# Ranking minibinder variants against a DUF1772 protein

The target was a DUF1772-domain-containing protein from the Dothideomycetes, a class of fungi. Its binding site was a long helical surface, largely hydrophobic at one end and more polar toward the other.

Target sequence: MTIVPLPQSITAATVTASFILVGNAITQSWMTIPTLIASFPPPSAGPAHTDRASLLGAQWALMHKVGNNFFRPISTLAIFGYAFGAYSAYQGGMKGDWRLFALSALCHVVNVVHSAVNLQPINARLDALGEAKDKGYAVEQARRWVECNKWRVVFPGVAGSLAVWQAFLVGM

Starting minibinder, 85 residues: SGSDADLSPEERQAKQMATLSVLFELFAAFDGFLDGKDEVALLAFYNEDSDDDVKEAIKEKGERVVEKYSAIFKAKFGELAKILQ

All structures and binding effects described here were computed predictions, not measurements.

In the starting model, the binder's first helix ran from target L6, I10, F84 and Y87, across T76, L77 and F80, and past R72 to A124 and A128. A binder loop and the second helix also reached target Y87. Each candidate was made from, and compared with, the best design so far, called the current lead. All mutations were in the binder.

## 1. L to Y at position 34

Binder L34, in the first helix, lay against target R72 and was changed to Y. The candidate was predicted to bind far worse than the starting design. No reliable complex emerged, so its contacts were unknown, but the larger, rigid ring may not have fitted beside the arginine.

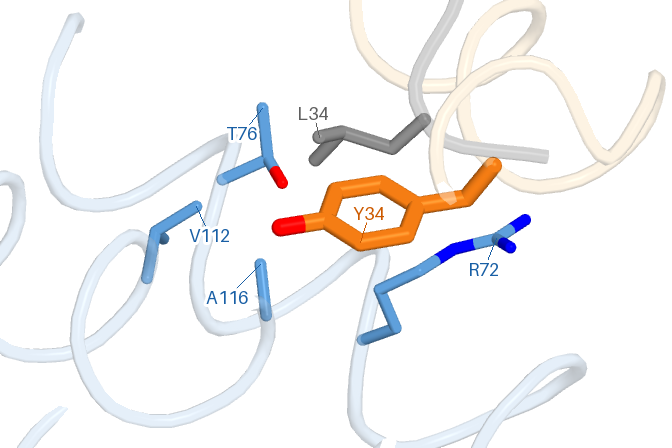
L to Y at position 34 near target R72, T76, V112 and A116, with the old side chain gray, the new one orange and target residues blue. These views use one predicted model apiece and draw its polar contacts as dashes; the description keeps to bonds found in a majority of the models.

## 2. K to L at position 15 and D to Q at position 31

Two charged residues of the first helix were replaced. Binder K15 had only grazed target Y87, while D31 had formed a salt bridge and a backbone hydrogen bond with target R72 and touched P73. Predicted affinity decreased sharply. The binder could not be placed with confidence, and the effects of the two mutations could not be separated.

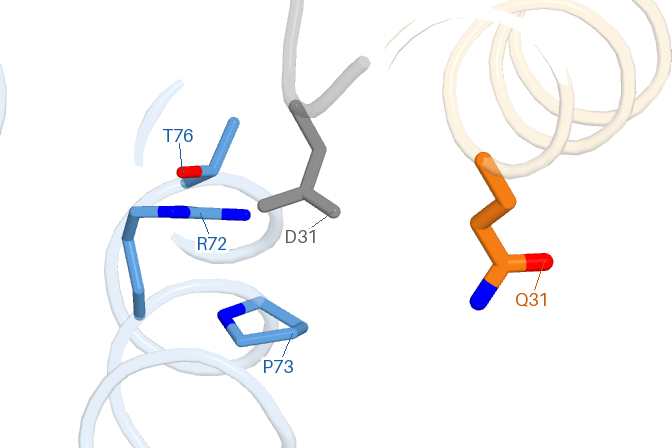
D to Q at position 31, overlaid on the earlier pose beside target R72, P73 and T76.

## 3. F to S at position 27

Binder F27, midway along the first helix, rested on target P73, T76, L77 and F80. With S in its place, the candidate ranked far higher and became the current lead.

S27 kept contact with target L77 and F80 and formed hydrogen bonds to the T76 side chain and the backbone of T76 and L77. Binder F30 also gained contact with target I79. The small residue probably let the helices sit closer, where its hydroxyl could reach polar atoms within an otherwise greasy surface.

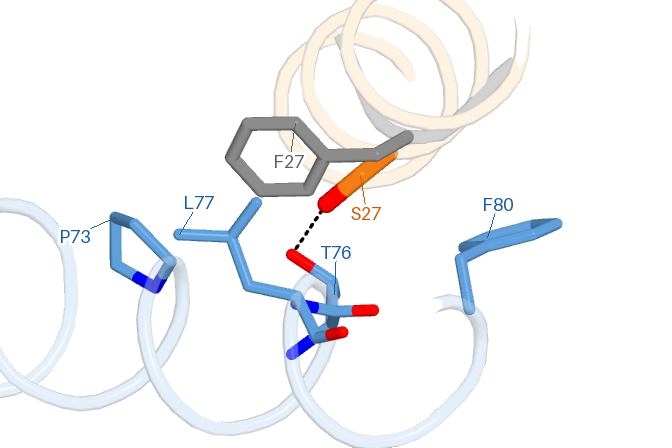
F to S at position 27, with target P73, T76, L77 and F80.

## 4. T to M at position 19

In the current lead, binder T19 in the first helix touched target F84. Changing it to M was predicted to boost binding, and this candidate took the lead, carrying S27 with it. M19 lay against target Y87 instead. Its longer, flexible side chain likely suited an aromatic ring, and methionine also generally favors helices more than threonine does.

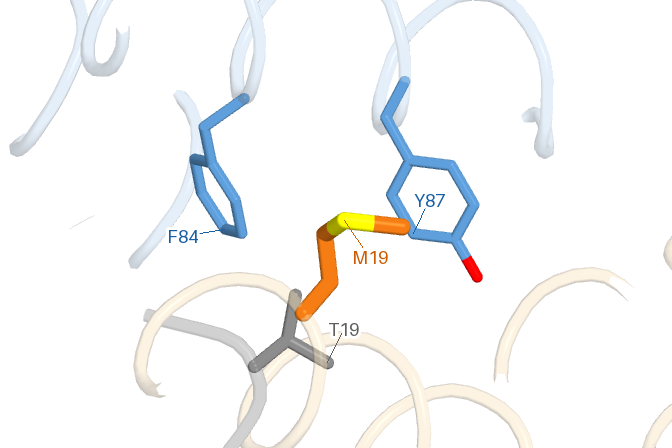
T to M at position 19, beside target F84 and Y87.

## 5. L to M at position 20

Binder L20, nestled among target L6, I10 and F84, was changed to M. The modelled interaction got much weaker. M20 retained target I10 and F84 but lost L6, and far along the helix, binder F45 and Y46 lost target A128 and E131, respectively. Leucine's branched shape may have helped seat the whole helix in a way that hydrophobicity alone could not.

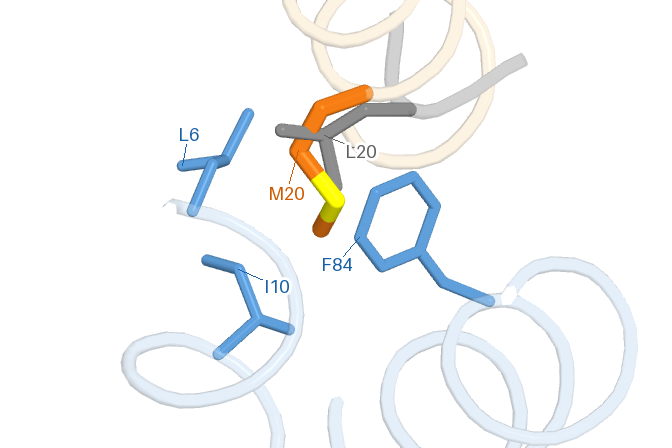
L to M at position 20, among target L6, I10 and F84.

## 6. L to Y at position 20

The same leucine, still contacting target L6, I10 and F84 in the current lead, was changed to Y. This candidate ranked far lower. It gave no trustworthy binding arrangement, plausibly because a bulky ring with a polar tip was a poor match for that hydrophobic cluster.

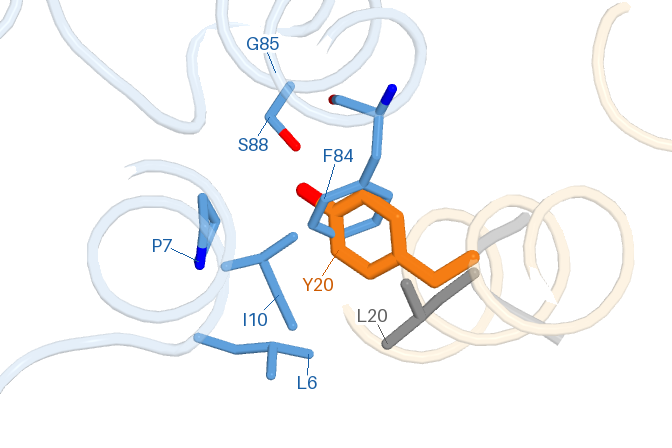
L to Y at position 20, overlaid on the earlier pose near target L6, P7, I10 and F84.

## 7. L to Y at position 26 and D to L at position 31

Binder L26 had leaned on target F80, and D31 had paired with target R72 while touching P73. Together, their replacements were predicted to diminish binding greatly. The complex was too uncertain to interpret. Crowding at target F80 or a nonpolar group beside R72 could have contributed, but neither mutation was tested alone.

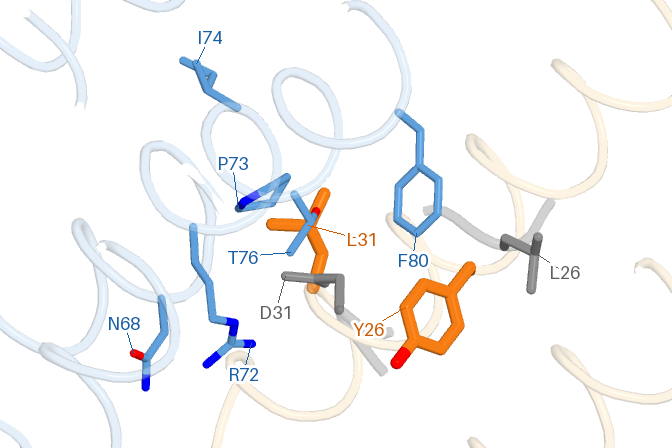
L to Y at position 26 and D to L at position 31, overlaid on the earlier pose with target R72, P73, T76 and F80.

## 8. Q to F at position 16 and D to H at position 38

These mutations lay far apart on the first helix, where binder Q16 had touched target P7 and F84, and D38 had hydrogen-bonded to target H64 and N68. The candidate was predicted to bind far worse, and its position on the target was unresolved. Disruption of the aspartate's hydrogen bonds was one possible cause, although the new phenylalanine could also have been responsible.

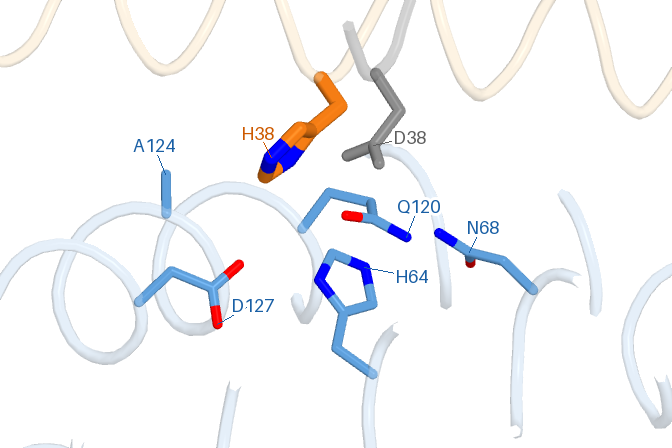
D to H at position 38, near target H64, N68 and Q120.

## 9. D to T at position 4

Binder D4, in the loop before the first helix, contacted target Q91 and was changed to T. Predicted affinity was essentially unchanged, so the current lead was retained. T4 still touched target Q91, which also gained contact with binder Q16 and a hydrogen bond from binder R12 to its backbone. Extra contacts at this edge apparently added little.

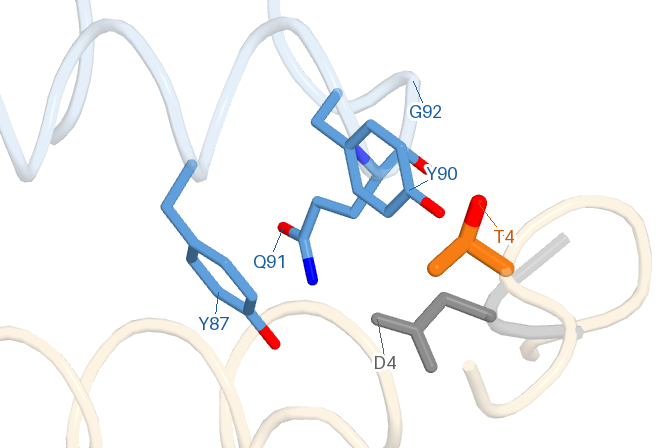
D to T at position 4, with target Y87, Y90, Q91 and G92.

## 10. S to L at position 27

Binder S27, which hydrogen-bonded to target T76 and L77 and touched F80, was changed to L. The modelled interaction became far weaker, with no dependable placement of the binder. Both F and L had now fared much worse than S here, suggesting a need for small size, a hydroxyl, or both.

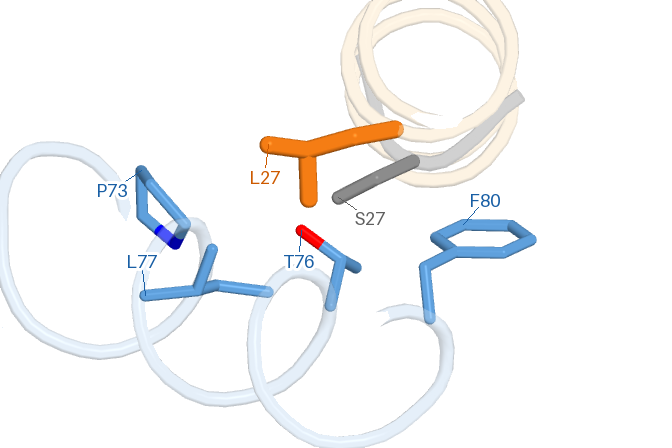
S to L at position 27, facing target P73, T76, L77 and F80.

## 11. L to W at position 23

Binder L23 sat against target F80 and F84. When it was changed to W, predicted affinity decreased steeply.

W23 reached target I10, L77, F80 and G81 and hydrogen-bonded to the L77 backbone, but no longer met F84. Binder Q16 and M19 gained target L6 while losing F84 and Y87, respectively, and binder D4 lost target Q91. The large ring seemed to have made its contacts at the cost of displacing its neighbors.

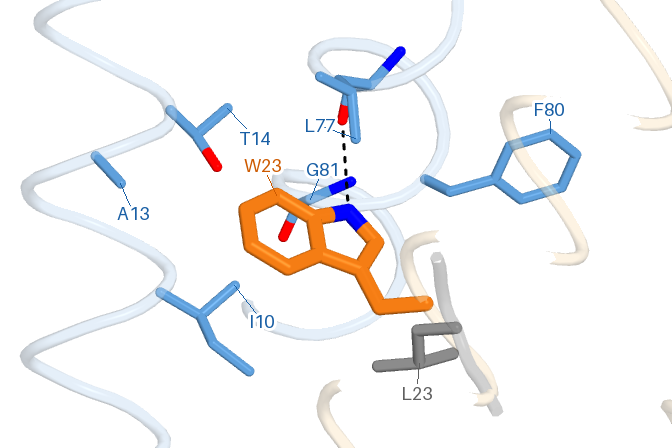
L to W at position 23, with the old binder overlaid on the new pose near target I10, L77, F80 and G81.

## 12. D to T at position 31

Binder D31, salt-bridged to target R72 and touching P73, was changed to T. The candidate ranked about level with the current lead and was not carried forward.

T31 touched target R72 and P73 and hydrogen-bonded to T76, and binder L34 gained a backbone hydrogen bond to R72. Binder S27 lost its bond to the target T76 backbone, and F45 lost target A124. Gains and losses probably balanced, making this salt bridge replaceable.

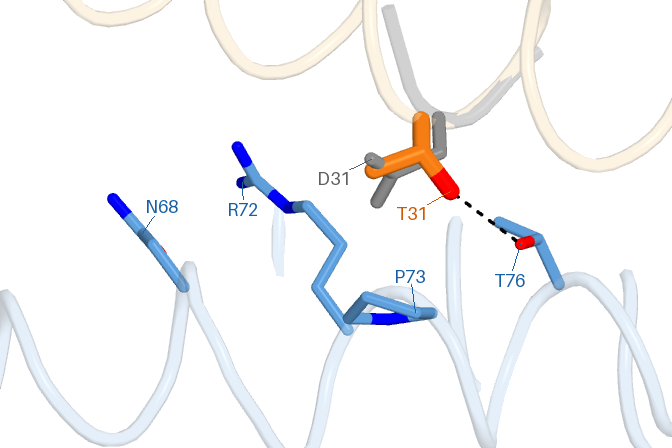
D to T at position 31, beside target N68, R72, P73 and T76.

## 13. D to T at position 35

One helical turn along, binder D35 also rested on target R72 and formed a salt bridge with it. Its mutation to T was predicted to diminish binding. T35 made only a hydrogen bond to that arginine, and binder D4 lost target Q91. A neutral hydroxyl was likely an incomplete substitute for the charge pair here.

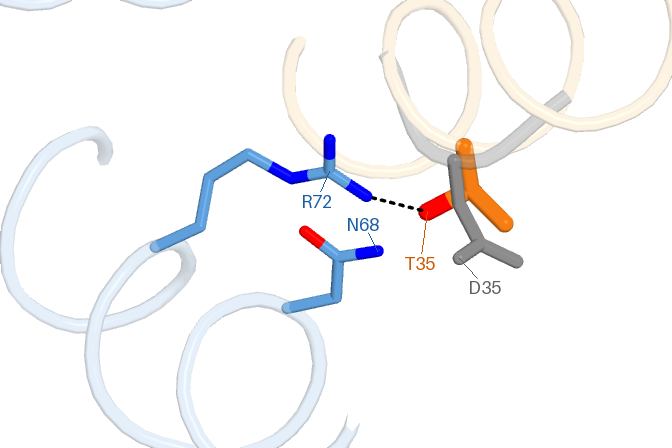
D to T at position 35, near target N68 and R72.

## 14. F to V at position 45 and L to I at position 84

Binder F45, late in the first helix, had covered target A124, R125 and A128, while L84 in the second helix had touched target Y87. Predicted affinity increased, and both mutations joined M19 and S27 in the current lead. V45 contacted only target A124, and I84 stayed on Y87. These contacts did not explain the gain, and neither mutation could be credited separately.

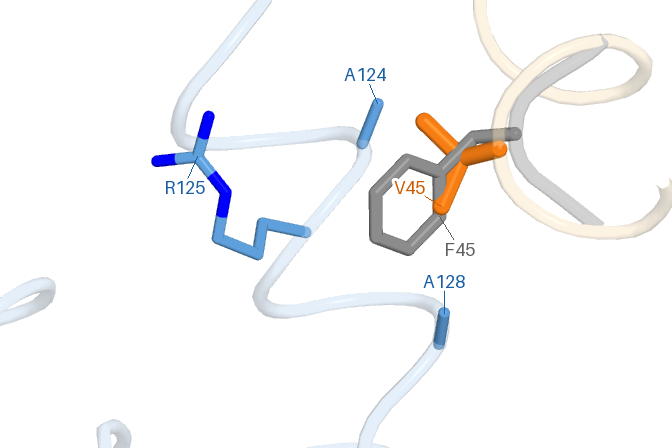
F to V at position 45, with target A124, R125 and A128.

## 15. Q to D at position 16 and L to Y at position 42

Before these mutations, binder Q16 touched target P7 and F84, and L42 touched target A124. The candidate ranked lower than the current lead.

D16 kept only target F84, while Y42 moved to target D127 and A128. Binder D31 gained hydrogen bonds to target R72 and T76, but S27 lost its backbone-mediated bonds with T76, and D4 lost target Y87. Either mutation may have shifted the helix and disturbed its central fit.

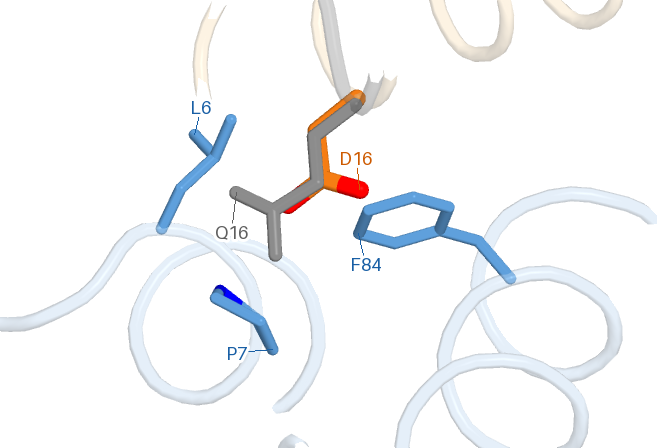
Q to D at position 16, near target L6, P7 and F84.

## 16. L to H at position 23 and V to K at position 45

Polar residues replaced binder L23, which had contacted target F80 and F84, and V45, which had contacted target A124. The modelled interaction got weaker.

H23 touched target F80, A83 and F84, whereas K45 found no lasting partner. Binder F30 gained target F80, but binder D4, Q16 and D35 lost packing against target Y87, F84 and R72, respectively. Reduced hydrophobic character at either mutated position might have accounted for the decline.

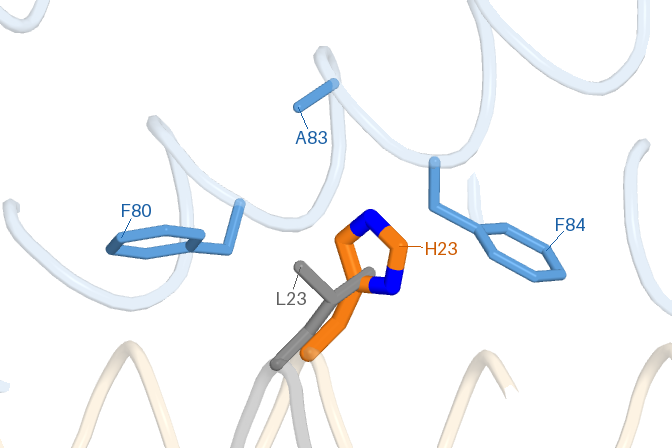
L to H at position 23, against target F80, A83 and F84.

## 17. L to K at position 20

Binder L20, in contact with target L6, I10 and F84, was changed to K. The candidate was predicted to bind much worse and yielded no convincing complex. Burying a charge was probably costly. Together with the M and Y results, this suggested that the cluster favored leucine's shape as well as its nonpolar character.

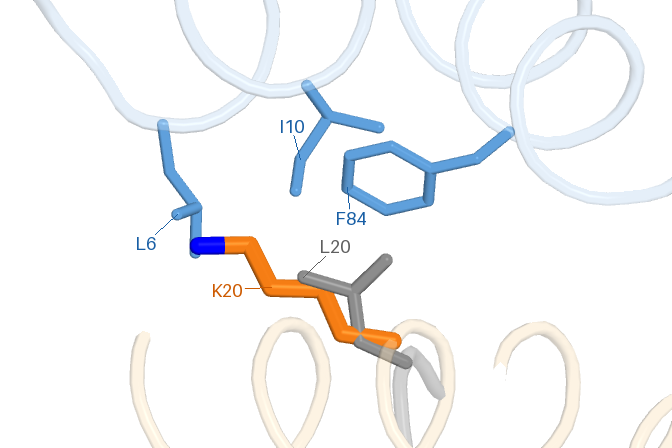
L to K at position 20, overlaid on the earlier pose among target L6, I10 and F84.

## 18. L to N at position 26

Binder L26, lying on target F80, was changed to N. Predicted affinity decreased greatly, and the binding geometry was left uncertain. Asparagine is not much smaller than leucine, but its polar amide likely made a poor partner for the ring, and it is also less favorable in a helix.

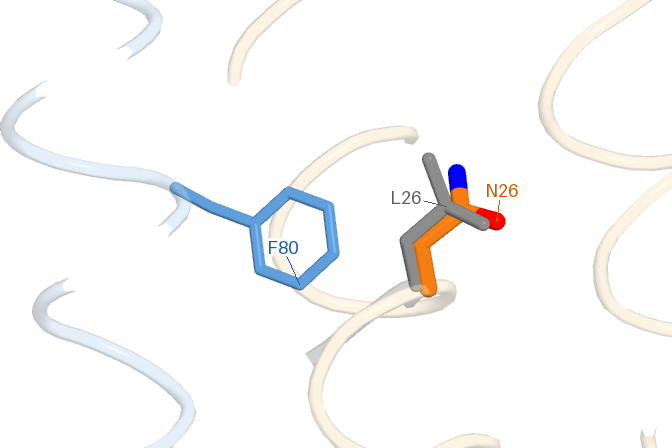
L to N at position 26, beside target F80.

## The best design

Candidate 14 was the best overall and ranked far higher than the start. It carried T to M at position 19, F to S at position 27, F to V at position 45 and L to I at position 84, and its interface was predicted with confidence.

Final sequence: SGSDADLSPEERQAKQMAMLSVLFELSAAFDGFLDGKDEVALLAVYNEDSDDDVKEAIKEKGERVVEKYSAIFKAKFGELAKIIQ

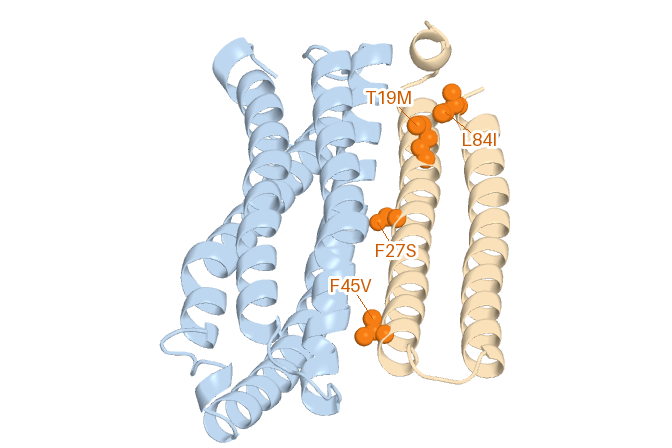
The whole final complex, with the target pale blue, the binder pale orange and side chains that differ from the start as orange spheres.

## What this target wants from a binder

The predictions favored a long helix with leucines at positions 20, 23 and 26, covering target L6, I10, F80 and F84. They preferred methionine at position 19 against target Y87 and, most markedly, a small serine at position 27, hydrogen-bonded to target T76 and L77.

In the polar stretch, they favored aspartate at position 35 for its pairing with target R72, while position 31 accepted aspartate or threonine, as did loop position 4. Binder D38 bonded to target H64 and N68, though its contribution was never isolated. Binder V45 and I84, against target A124 and Y87, were favored as a pair.

The predictions argued against bulky hydrophobic residues at position 27 and against aromatic or polar replacements for the three leucines, with even methionine disfavored at position 20. Side chains that added local contacts while unsettling the rest of the helix brought no predicted benefit.